Minibinder design against a bacterial (2Fe-2S)-binding protein

The target is a bacterial (2Fe-2S)-binding protein, or possibly one domain of it. The site is a patch of strands and adjoining loops in the second half of the chain, and the binder is a helical miniprotein of 81 residues. These binding outcomes, like the structures behind them, are computed and have not been measured.

Target sequence: MAKEKTWVATVAEIPPGRLHYVDIDGLPIALANVAGTIYAFGDSCRHEGGPLSAGVLIEDTVTCPWHGWTYSVRTGKAIVPPIGIRIPVYEVSVEEEDVFVVVDWPDG

Starting binder sequence: MSEEEIARRWRRILRQLVEENSSEAGEEVLRRLDESDPSLSLSGINQIFVDLLLEATSDENREEYISLRKAFIDFIEEEFD

Predicted complex (target, then binder):
């Protein structure tokens, strides 16, 4: 596993309560600003692949725009419906006004 | 407990909450649920909250929708954890 830190946005581009899409070398990632804390998670809904970044952020939950599946942005756990699945979550590093996401790439 | 049973229990809890502390927002949530299919899934119920939050024009209603939705989420998590 090779960790790679990638610049994705400025803090100003993701105001509180907002979602932001980024593609990191083919990996679609959503960012969410929850009361000043930025979270990163996989953008593809586990139901039918709907774009979570195009959905709705309500507090620390994101709801897919297609069929309403809802995930914790903190843990990636599907909350509605509560069926024991997760979306991937990624480490976020904020350095001054810059937002970075850390991706663990497989070494082979 | 099945998603359908959890959804039915939540509908009863919500009606009691709104009857005990009537509000424009609570009554609108109940109206949307009463108009919906009785077998509406948990994600369908969540979508009602999402739709109402997007439609809301007052901070008071928006805050009440958020509060009622939080109670819904908490109820689901308690029933599955």
């Amino acid at each position: 596993m090779a960790k790679e830190k990638t610049w994705v946005a400025t803090v100003a581009e993701i105001p509180p309560g907002r979602l932001h899409y980024v593609d990191i070398d083919g990996l679609p990632i959503a960012l969410a600003n929850v009361a000043g804390t930025i979270y990163a998670f996989g953008d593809s809904c586990r139901h039918e692949g709907g774009p979570l970044s195009a959905g709705v952020l309500i507090e620390d939950t994101v709801t897919c725009p297609w069929h309403g599946w809802t995930y914790s942005v903190r843990t990636g756990k599907a909350i509605v419906p509560p069926i024991g699945i997760r979306i991937p979550v990624y480490e976020v590093s904020v350095e001054e006004e810059d937002v970075f996401v850390v991706v663990d790439w497989p070494d082979g | 407990m099945s998603e359908e049973e959890i959804a039915r229990r939540w509908r009863r809890i919500l009606r009691q909450l709104v009857e005990e502390n009537s509000s424009e927002a609570g009554e609108e949530v109940l109206r949307r649920l009463d108009e919906s299919d009785p077998s509406l899934s948990l994600s369908g119920i969540n979508q009602i909250f999402v739709d109402l939050l997007l439609e809301a024009t007052s901070d008071e209603n928006r805050e009440e929708y958020i509060s009622l939705r939080k109670a819904f989420i908490d109820f689901i998590e308690e029933e599955f954890d």

On the target, the strands contribute Val56, Ile58, Thr61, Thr63, Gly68, Trp69 and Thr70 to the site. The loops add the acidic pair Glu59 and Asp60, along with His67, Lys77 and a nonpolar run of Ile79, Val80, Pro81 and Pro82.

The starting binder meets this surface mainly with its third and fourth helices. From helix 3, Leu42 rests on the target's Pro82, Asn46 hydrogen bonds to Thr63 and Thr70, Val50 covers Val56 and Ile58, and Leu53 also touches Ile58. From helix 4, Ile66 lies against the target's Glu59, Arg69 leans on Ile58 while hydrogen bonding to Thr61, Ile73 meets Ile79, and Ile76 and Phe80 sit against Pro82. All substitutions are in the binder. Each mutant is made from, and compared with, the baseline, which is the best design up to that point.

With E3M+L54F+E77F, predicted binding is weaker than for the starting design. The binder's Glu3, in helix 1, only grazes the target's Pro81, its Glu77 in helix 4 only grazes Ile79, and its Leu54 in helix 3 has no lasting contact. The mutant puts large nonpolar side chains at these peripheral positions and cannot be placed on the target with confidence. There are thus no new contacts to interpret, and no single substitution can be blamed.

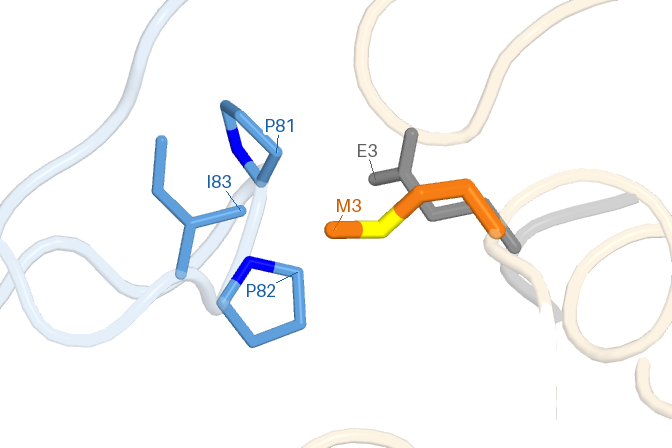
E3M beside the target's Pro81, Pro82 and Ile83, with the old side chain in gray, the new one in orange and target residues in blue. Here and below, any dashes link polar atoms that lie close in one sampled model; the text goes by what most predictions agree on, which may be fewer bonds.

I76Y+E77L is predicted to diminish binding sharply. In the baseline, the binder's Ile76 sits against the target's Pro82, while its neighbor Glu77 brushes Ile79. The mutant has no reliable bound position. A tyrosine ring may be too bulky for the space beside the proline, but the loss of the glutamate could matter as well, and the pair does not separate these possibilities.

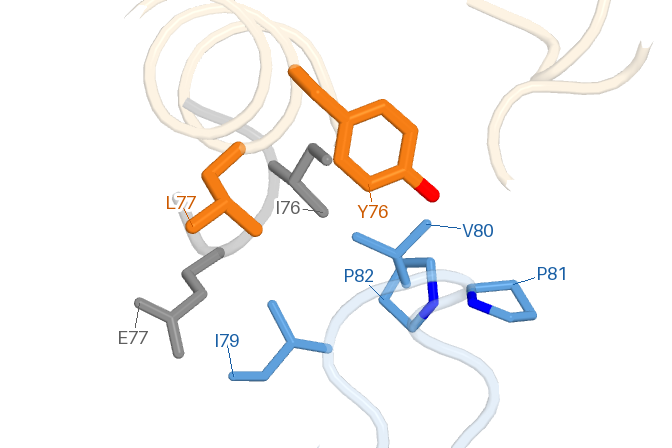
I76Y and E77L next to the target's Ile79, Val80, Pro81 and Pro82.

For K70R, predicted affinity is higher. The binder's Lys70, in helix 4, makes no persistent contact, whereas the arginine forms salt bridges with the target's Glu59 and Asp60. Both side chains are positive, so the gain probably comes from geometry: arginine reaches a little farther, and its broad guanidinium group can engage neighboring carboxylates together. This mutant becomes the baseline.

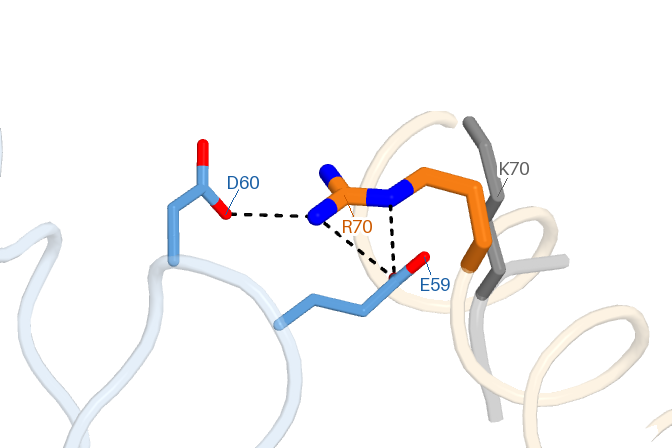
K70R and the target's Glu59 and Asp60.

R69E is expected to hurt binding. The binder's Arg69 lies along the target's Ile58 and hydrogen bonds to Thr61. The glutamate still touches Ile58 but bonds to Thr63 instead, and the binder shifts. Its Asn46 gives up the target's Thr63 and bonds to the backbone of Gly68, and its Gln47 finds the target backbone at Pro65 and His67. Meanwhile, the binder's Leu53 comes off Ile58 and its Ile66 comes off Glu59. The new hydrogen bonds apparently do not make up for the lost packing, and a negative charge near the target's acidic loop may be what drives the shift.

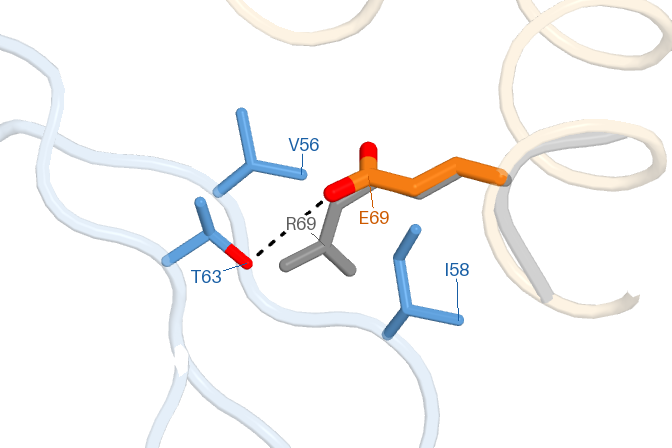
R69E with the target's Val56, Ile58 and Thr63, the old binder being laid onto the new pose.

The predicted effect of R70I+D81N is strongly negative. Isoleucine cannot reproduce the salt bridges from the binder's Arg70 to the target's Glu59 and Asp60. Asparagine likewise removes the charge with which the binder's last residue, Asp81, pairs with the target's Lys77. No dependable pose emerges, and this mutant alone cannot show which loss matters more.

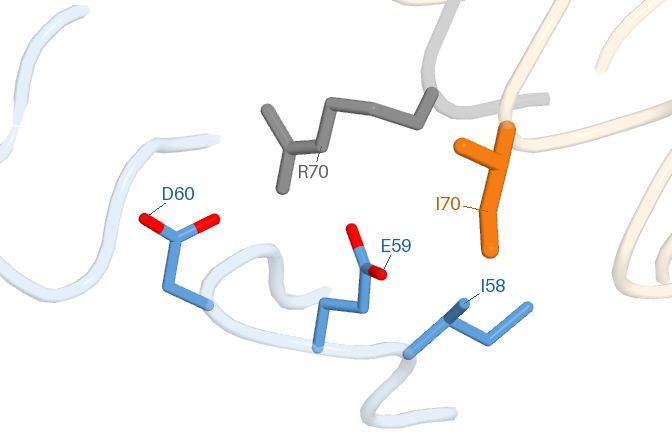
R70I facing the target's Ile58, Glu59 and Asp60.

N46L gives weaker predicted binding. The binder's Asn46, in helix 3, hydrogen bonds to the target's Thr63 and Thr70. Leucine is similar in size and settles against Thr70 and Val80, and the binder's Leu42 also gains contact with Val80, but leucine has nothing to offer a threonine hydroxyl. The likely lesson is that this polar spot is better served by a hydrogen bonding partner than by extra nonpolar contact.

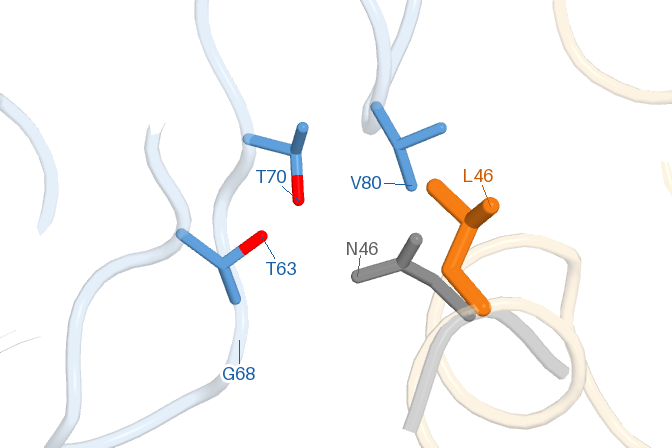
N46L among the target's Thr63, Gly68, Thr70 and Val80.

Predicted affinity is much lower with R70E. The substitution reverses the charge of the binder side chain that pairs with the target's Glu59 and Asp60, and the model no longer settles on a trustworthy complex. Repulsion between carboxylates, on top of the lost salt bridges, is a natural explanation.

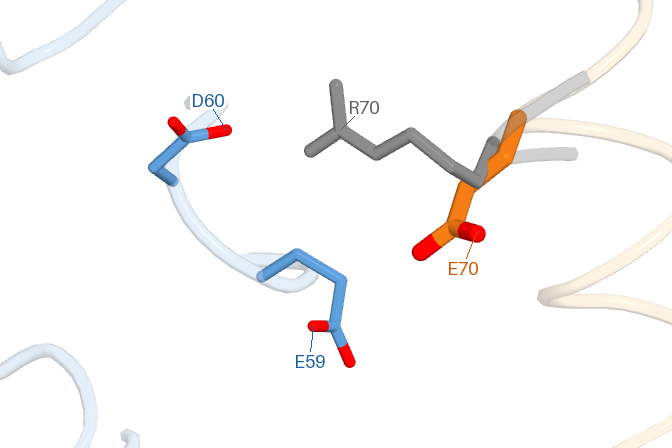
R70E opposite the target's Glu59 and Asp60.

R70M is also predicted to diminish binding greatly. Methionine keeps a long, flexible side chain at this binder position but has no charge to pair with the target's Glu59 and Asp60, and the bound position is again uncertain. Since a neutral residue is enough to do this, repulsion cannot be the whole story. The position seems to need a positive charge, which even the original lysine supplied without forming a steady salt bridge.

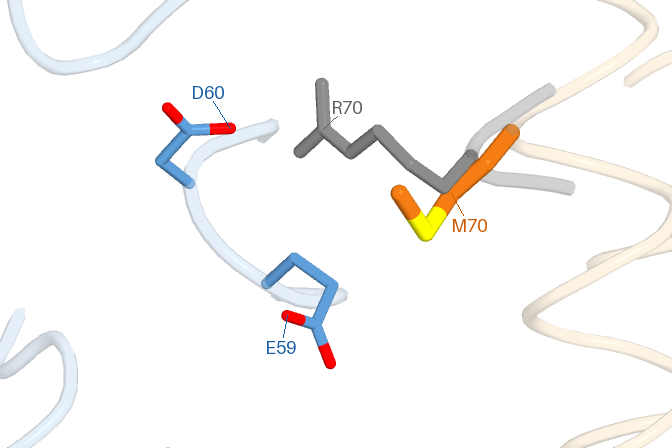
R70M alongside the target's Glu59 and Asp60.

E3T+L53P+R70Q makes predicted binding far weaker. In the baseline, the binder's Glu3 just reaches the target's Pro81, Leu53 rests on Ile58, and Arg70 pairs with Glu59 and Asp60. The mutant yields no convincing pose. Glutamine is polar but uncharged, so the outcome fits the pattern at binder position 70. However, a proline inside helix 3 removes a backbone hydrogen bond and could bend the helix, so the causes cannot be untangled.

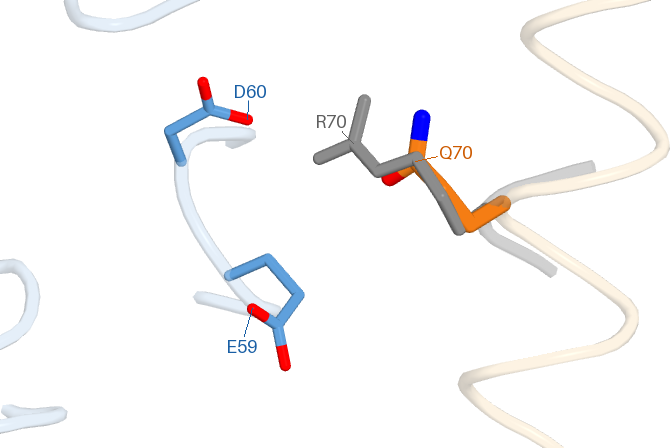
R70Q near the target's Glu59 and Asp60.

V50I is predicted to boost binding. In the current baseline, the binder's Val50 in helix 3 contacts the target's Val56. Isoleucine holds that contact and extends to Thr63. It keeps valine's branching next to the backbone and adds one carbon, which plausibly fills a small gap over the target's strands. The baseline now carries V50I and K70R.

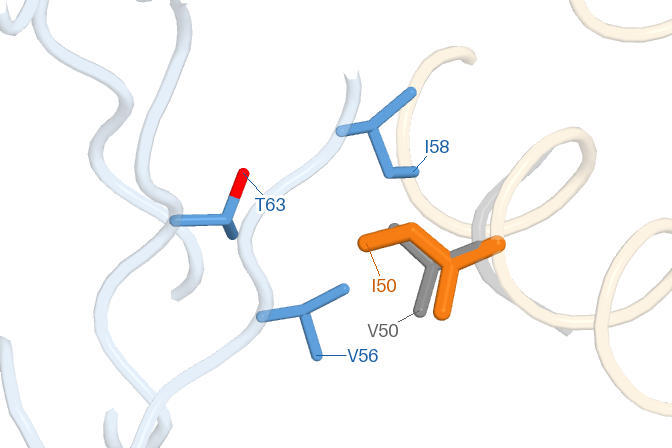
V50I over the target's Val56, Ile58 and Thr63.

The predicted effect of E28K+L53V+I73L is positive. Binder position 28, in helix 2, has no regular contact with the target as either residue. The binder's Val53 touches the target's Ile58 as the leucine did, and Leu73 touches Ile79 as the isoleucine did. The differences appear elsewhere: the binder's Ile50 and Ile66 gain contact with Ile58, and its Glu3 with Pro82, while its Asn46 loses the bond to Thr63 and its Ile76 loses a contact with Ile79. The reshaped side chains may let the helices close more snugly around the target's Ile58, though none can be credited individually. All three substitutions enter the baseline.

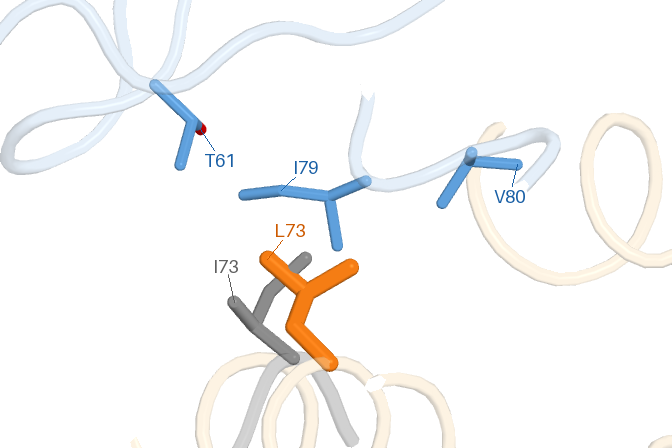
I73L with the target's Thr61, Ile79 and Val80.

D81N on its own leaves predicted binding about the same. In this baseline, the binder's terminal Asp81 has no stable partner. The asparagine lightly touches the target's Lys77, and the binder's Glu3 slips off Pro82. Neither change appears to matter much, which suggests that position 70 was the main problem in R70I+D81N, although that mutant had a different background. The baseline keeps its aspartate.

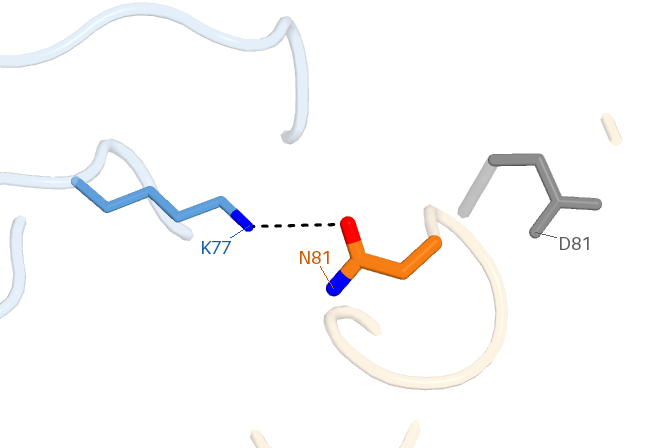
D81N and the target's Lys77.

With E3D+I50L+L54T, predicted affinity is lower. The binder's Glu3 lies against the target's Pro81 and Pro82, and the shorter aspartate only skims Pro82. Leucine at binder position 50 meets the same target residues as isoleucine, namely Val56, Ile58 and Thr63, and position 54 has no steady contact before or after. The contacts explain little here. Reduced reach toward the prolines, a poorer fit of leucine's branching, or threonine's lower helix propensity could each contribute.

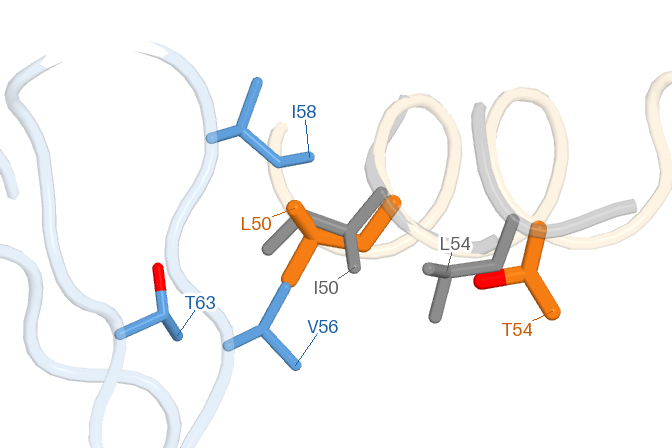
I50L and L54T near the target's Val56, Ile58 and Thr63.

S43I+E60Q is expected to help binding. The binder's Ser43, in helix 3, makes only glancing contact with the target's His67, Gly68 and Val80. Isoleucine packs properly against Gly68, Val80 and Pro81, a surface that suits a nonpolar side chain because glycine leaves room and valine and proline present hydrocarbon. Binder position 60, in helix 4, has no consistent target contact as glutamate or glutamine. The new packing is the more visible explanation, but removing a negative charge could also help against an acidic target, and neither substitution is tested alone. Both are carried forward.

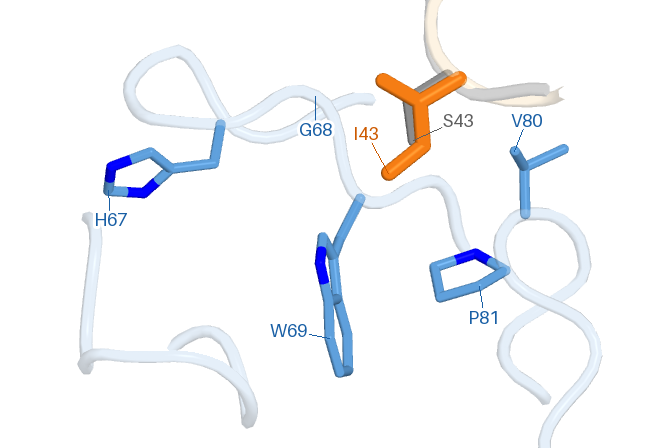
S43I beside the target's His67, Gly68, Trp69, Val80 and Pro81.

On this new baseline, D81N has no appreciable predicted effect. Here the binder's Asp81 does form a salt bridge with the target's Lys77, and asparagine loses it with nothing in its place. An ion pair at a chain end is probably mobile and exposed to water, which would make it worth little. The baseline is unchanged.

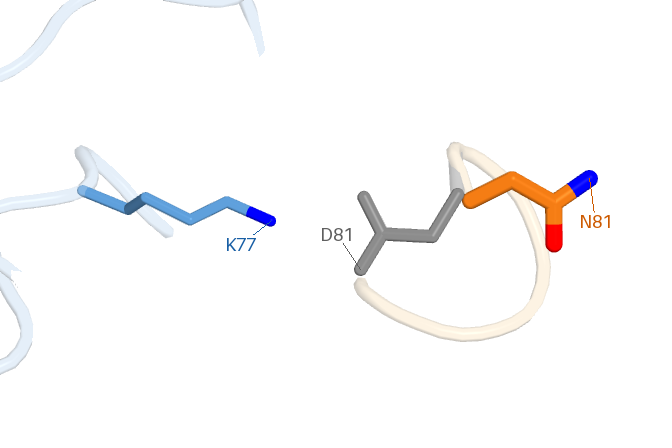
D81N in relation to the target's Lys77.

Predicted binding is essentially unchanged by S39D. The binder's Ser39 lies in the loop before helix 3, and neither it nor the aspartate keeps contact with the target. The added charge seems too far from the site to matter, and it is not adopted.

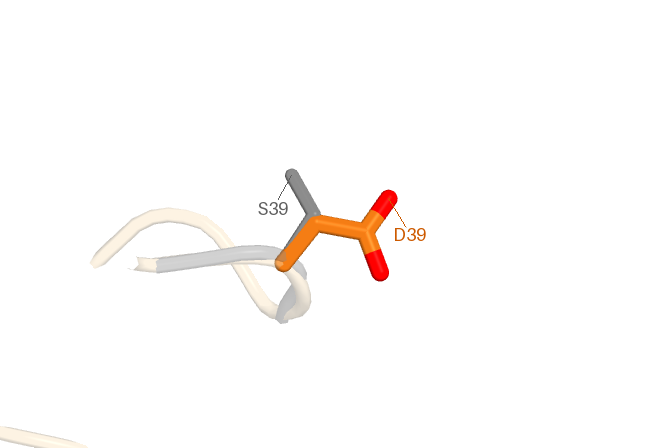
S39D, with no target residue close enough to be drawn.

E55N+D81N is expected neither to help nor to hurt. Binder position 55, in helix 3, has no sustained target contact with either side chain. The salt bridge from the binder's Asp81 to the target's Lys77 disappears again, while the binder's Leu54 picks up a contact with Val56. These differences are either minor or offset each other, and the baseline stands.

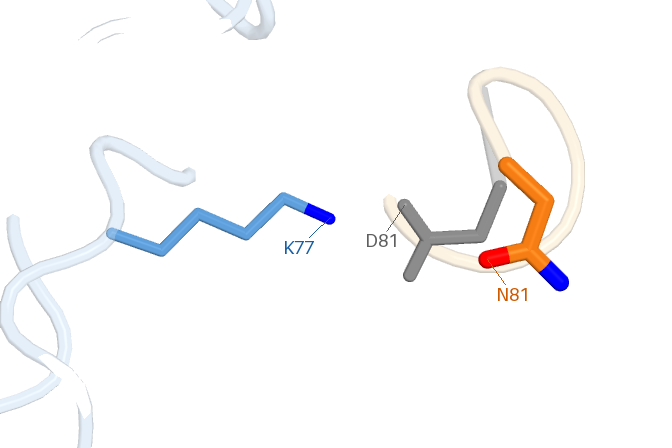
D81N, from the E55N+D81N mutant, with the target's Lys77.

For V53L+R69K+L73M, the predicted effect is large and negative. The binder's Leu53 still touches the target's Ile58, and Met73 keeps Ile79 while also reaching Thr61. Lysine at binder position 69 preserves the hydrogen bond to Thr61 but not arginine's packing on Ile58, and the binder's Ile50 and Ile66 come away from Ile58 too. The cluster around that target residue thus largely opens up. Longer side chains at 53 and 73 may hold the helices off, or arginine's shape may be needed at 69, and the combination cannot tell these apart.

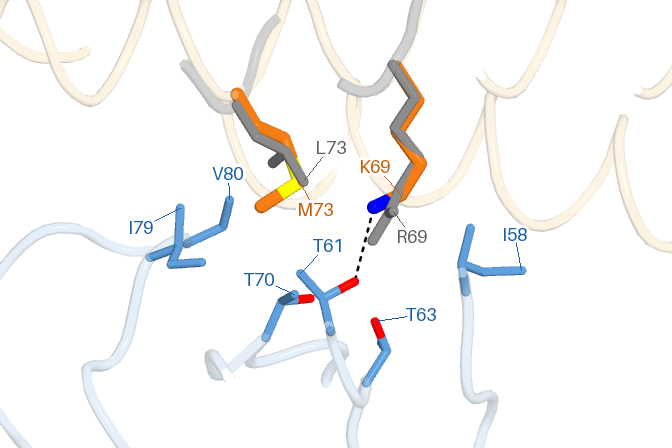
L73M and R69K among the target's Ile58, Thr61, Thr63, Thr70, Ile79 and Val80.

The best design overall is the baseline reached with S43I+E60Q, which differs from the start by E28K+S43I+V50I+L53V+E60Q+K70R+I73L. Its predicted binding is far stronger than that of the starting design, and its interface is modelled with confidence.

Final binder sequence: MSEEEIARRWRRILRQLVEENSSEAGEKVLRRLDESDPSLSLIGINQIFIDLVLEATSDQNREEYISLRRAFLDFIEEEFD

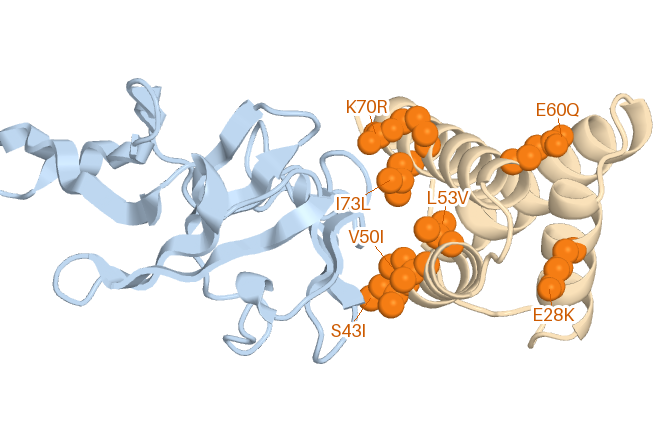
The whole final complex, with the target in pale blue, the binder in pale orange and the side chains that differ from the start as orange spheres.

Against this target, the predictions favor close nonpolar packing supported by a few well-placed polar groups. The target's Ile58 is best enclosed by the binder's Ile50, Val53, Ile66 and the stem of Arg69, with Ile50 also covering Val56 and Thr63. The target's loop from Ile79 to Pro82 takes mostly nonpolar partners: binder Leu73 and the stem of Glu77 on Ile79, Ile43 on Val80, Pro81 and nearby Gly68, and Leu42, Ile76 and Phe80 on Pro82. Among these, only the isoleucine at 50 is shown to help by a single substitution.

The clearest polar preference is for arginine at binder position 70, facing the target's Glu59 and Asp60. The predictions also favor Arg69, which bonds to the target's Thr61, and Asn46, which bonds to Thr70. They disfavor neutral or acidic residues at binder position 70, glutamate at 69, leucine at 46, and combinations that loosen the packing on the target's Ile58 or add bulky nonpolar residues around its Ile79 and prolines. The binder's Ser39 and Asp81 appear to tolerate change, even though the latter can pair with the target's Lys77.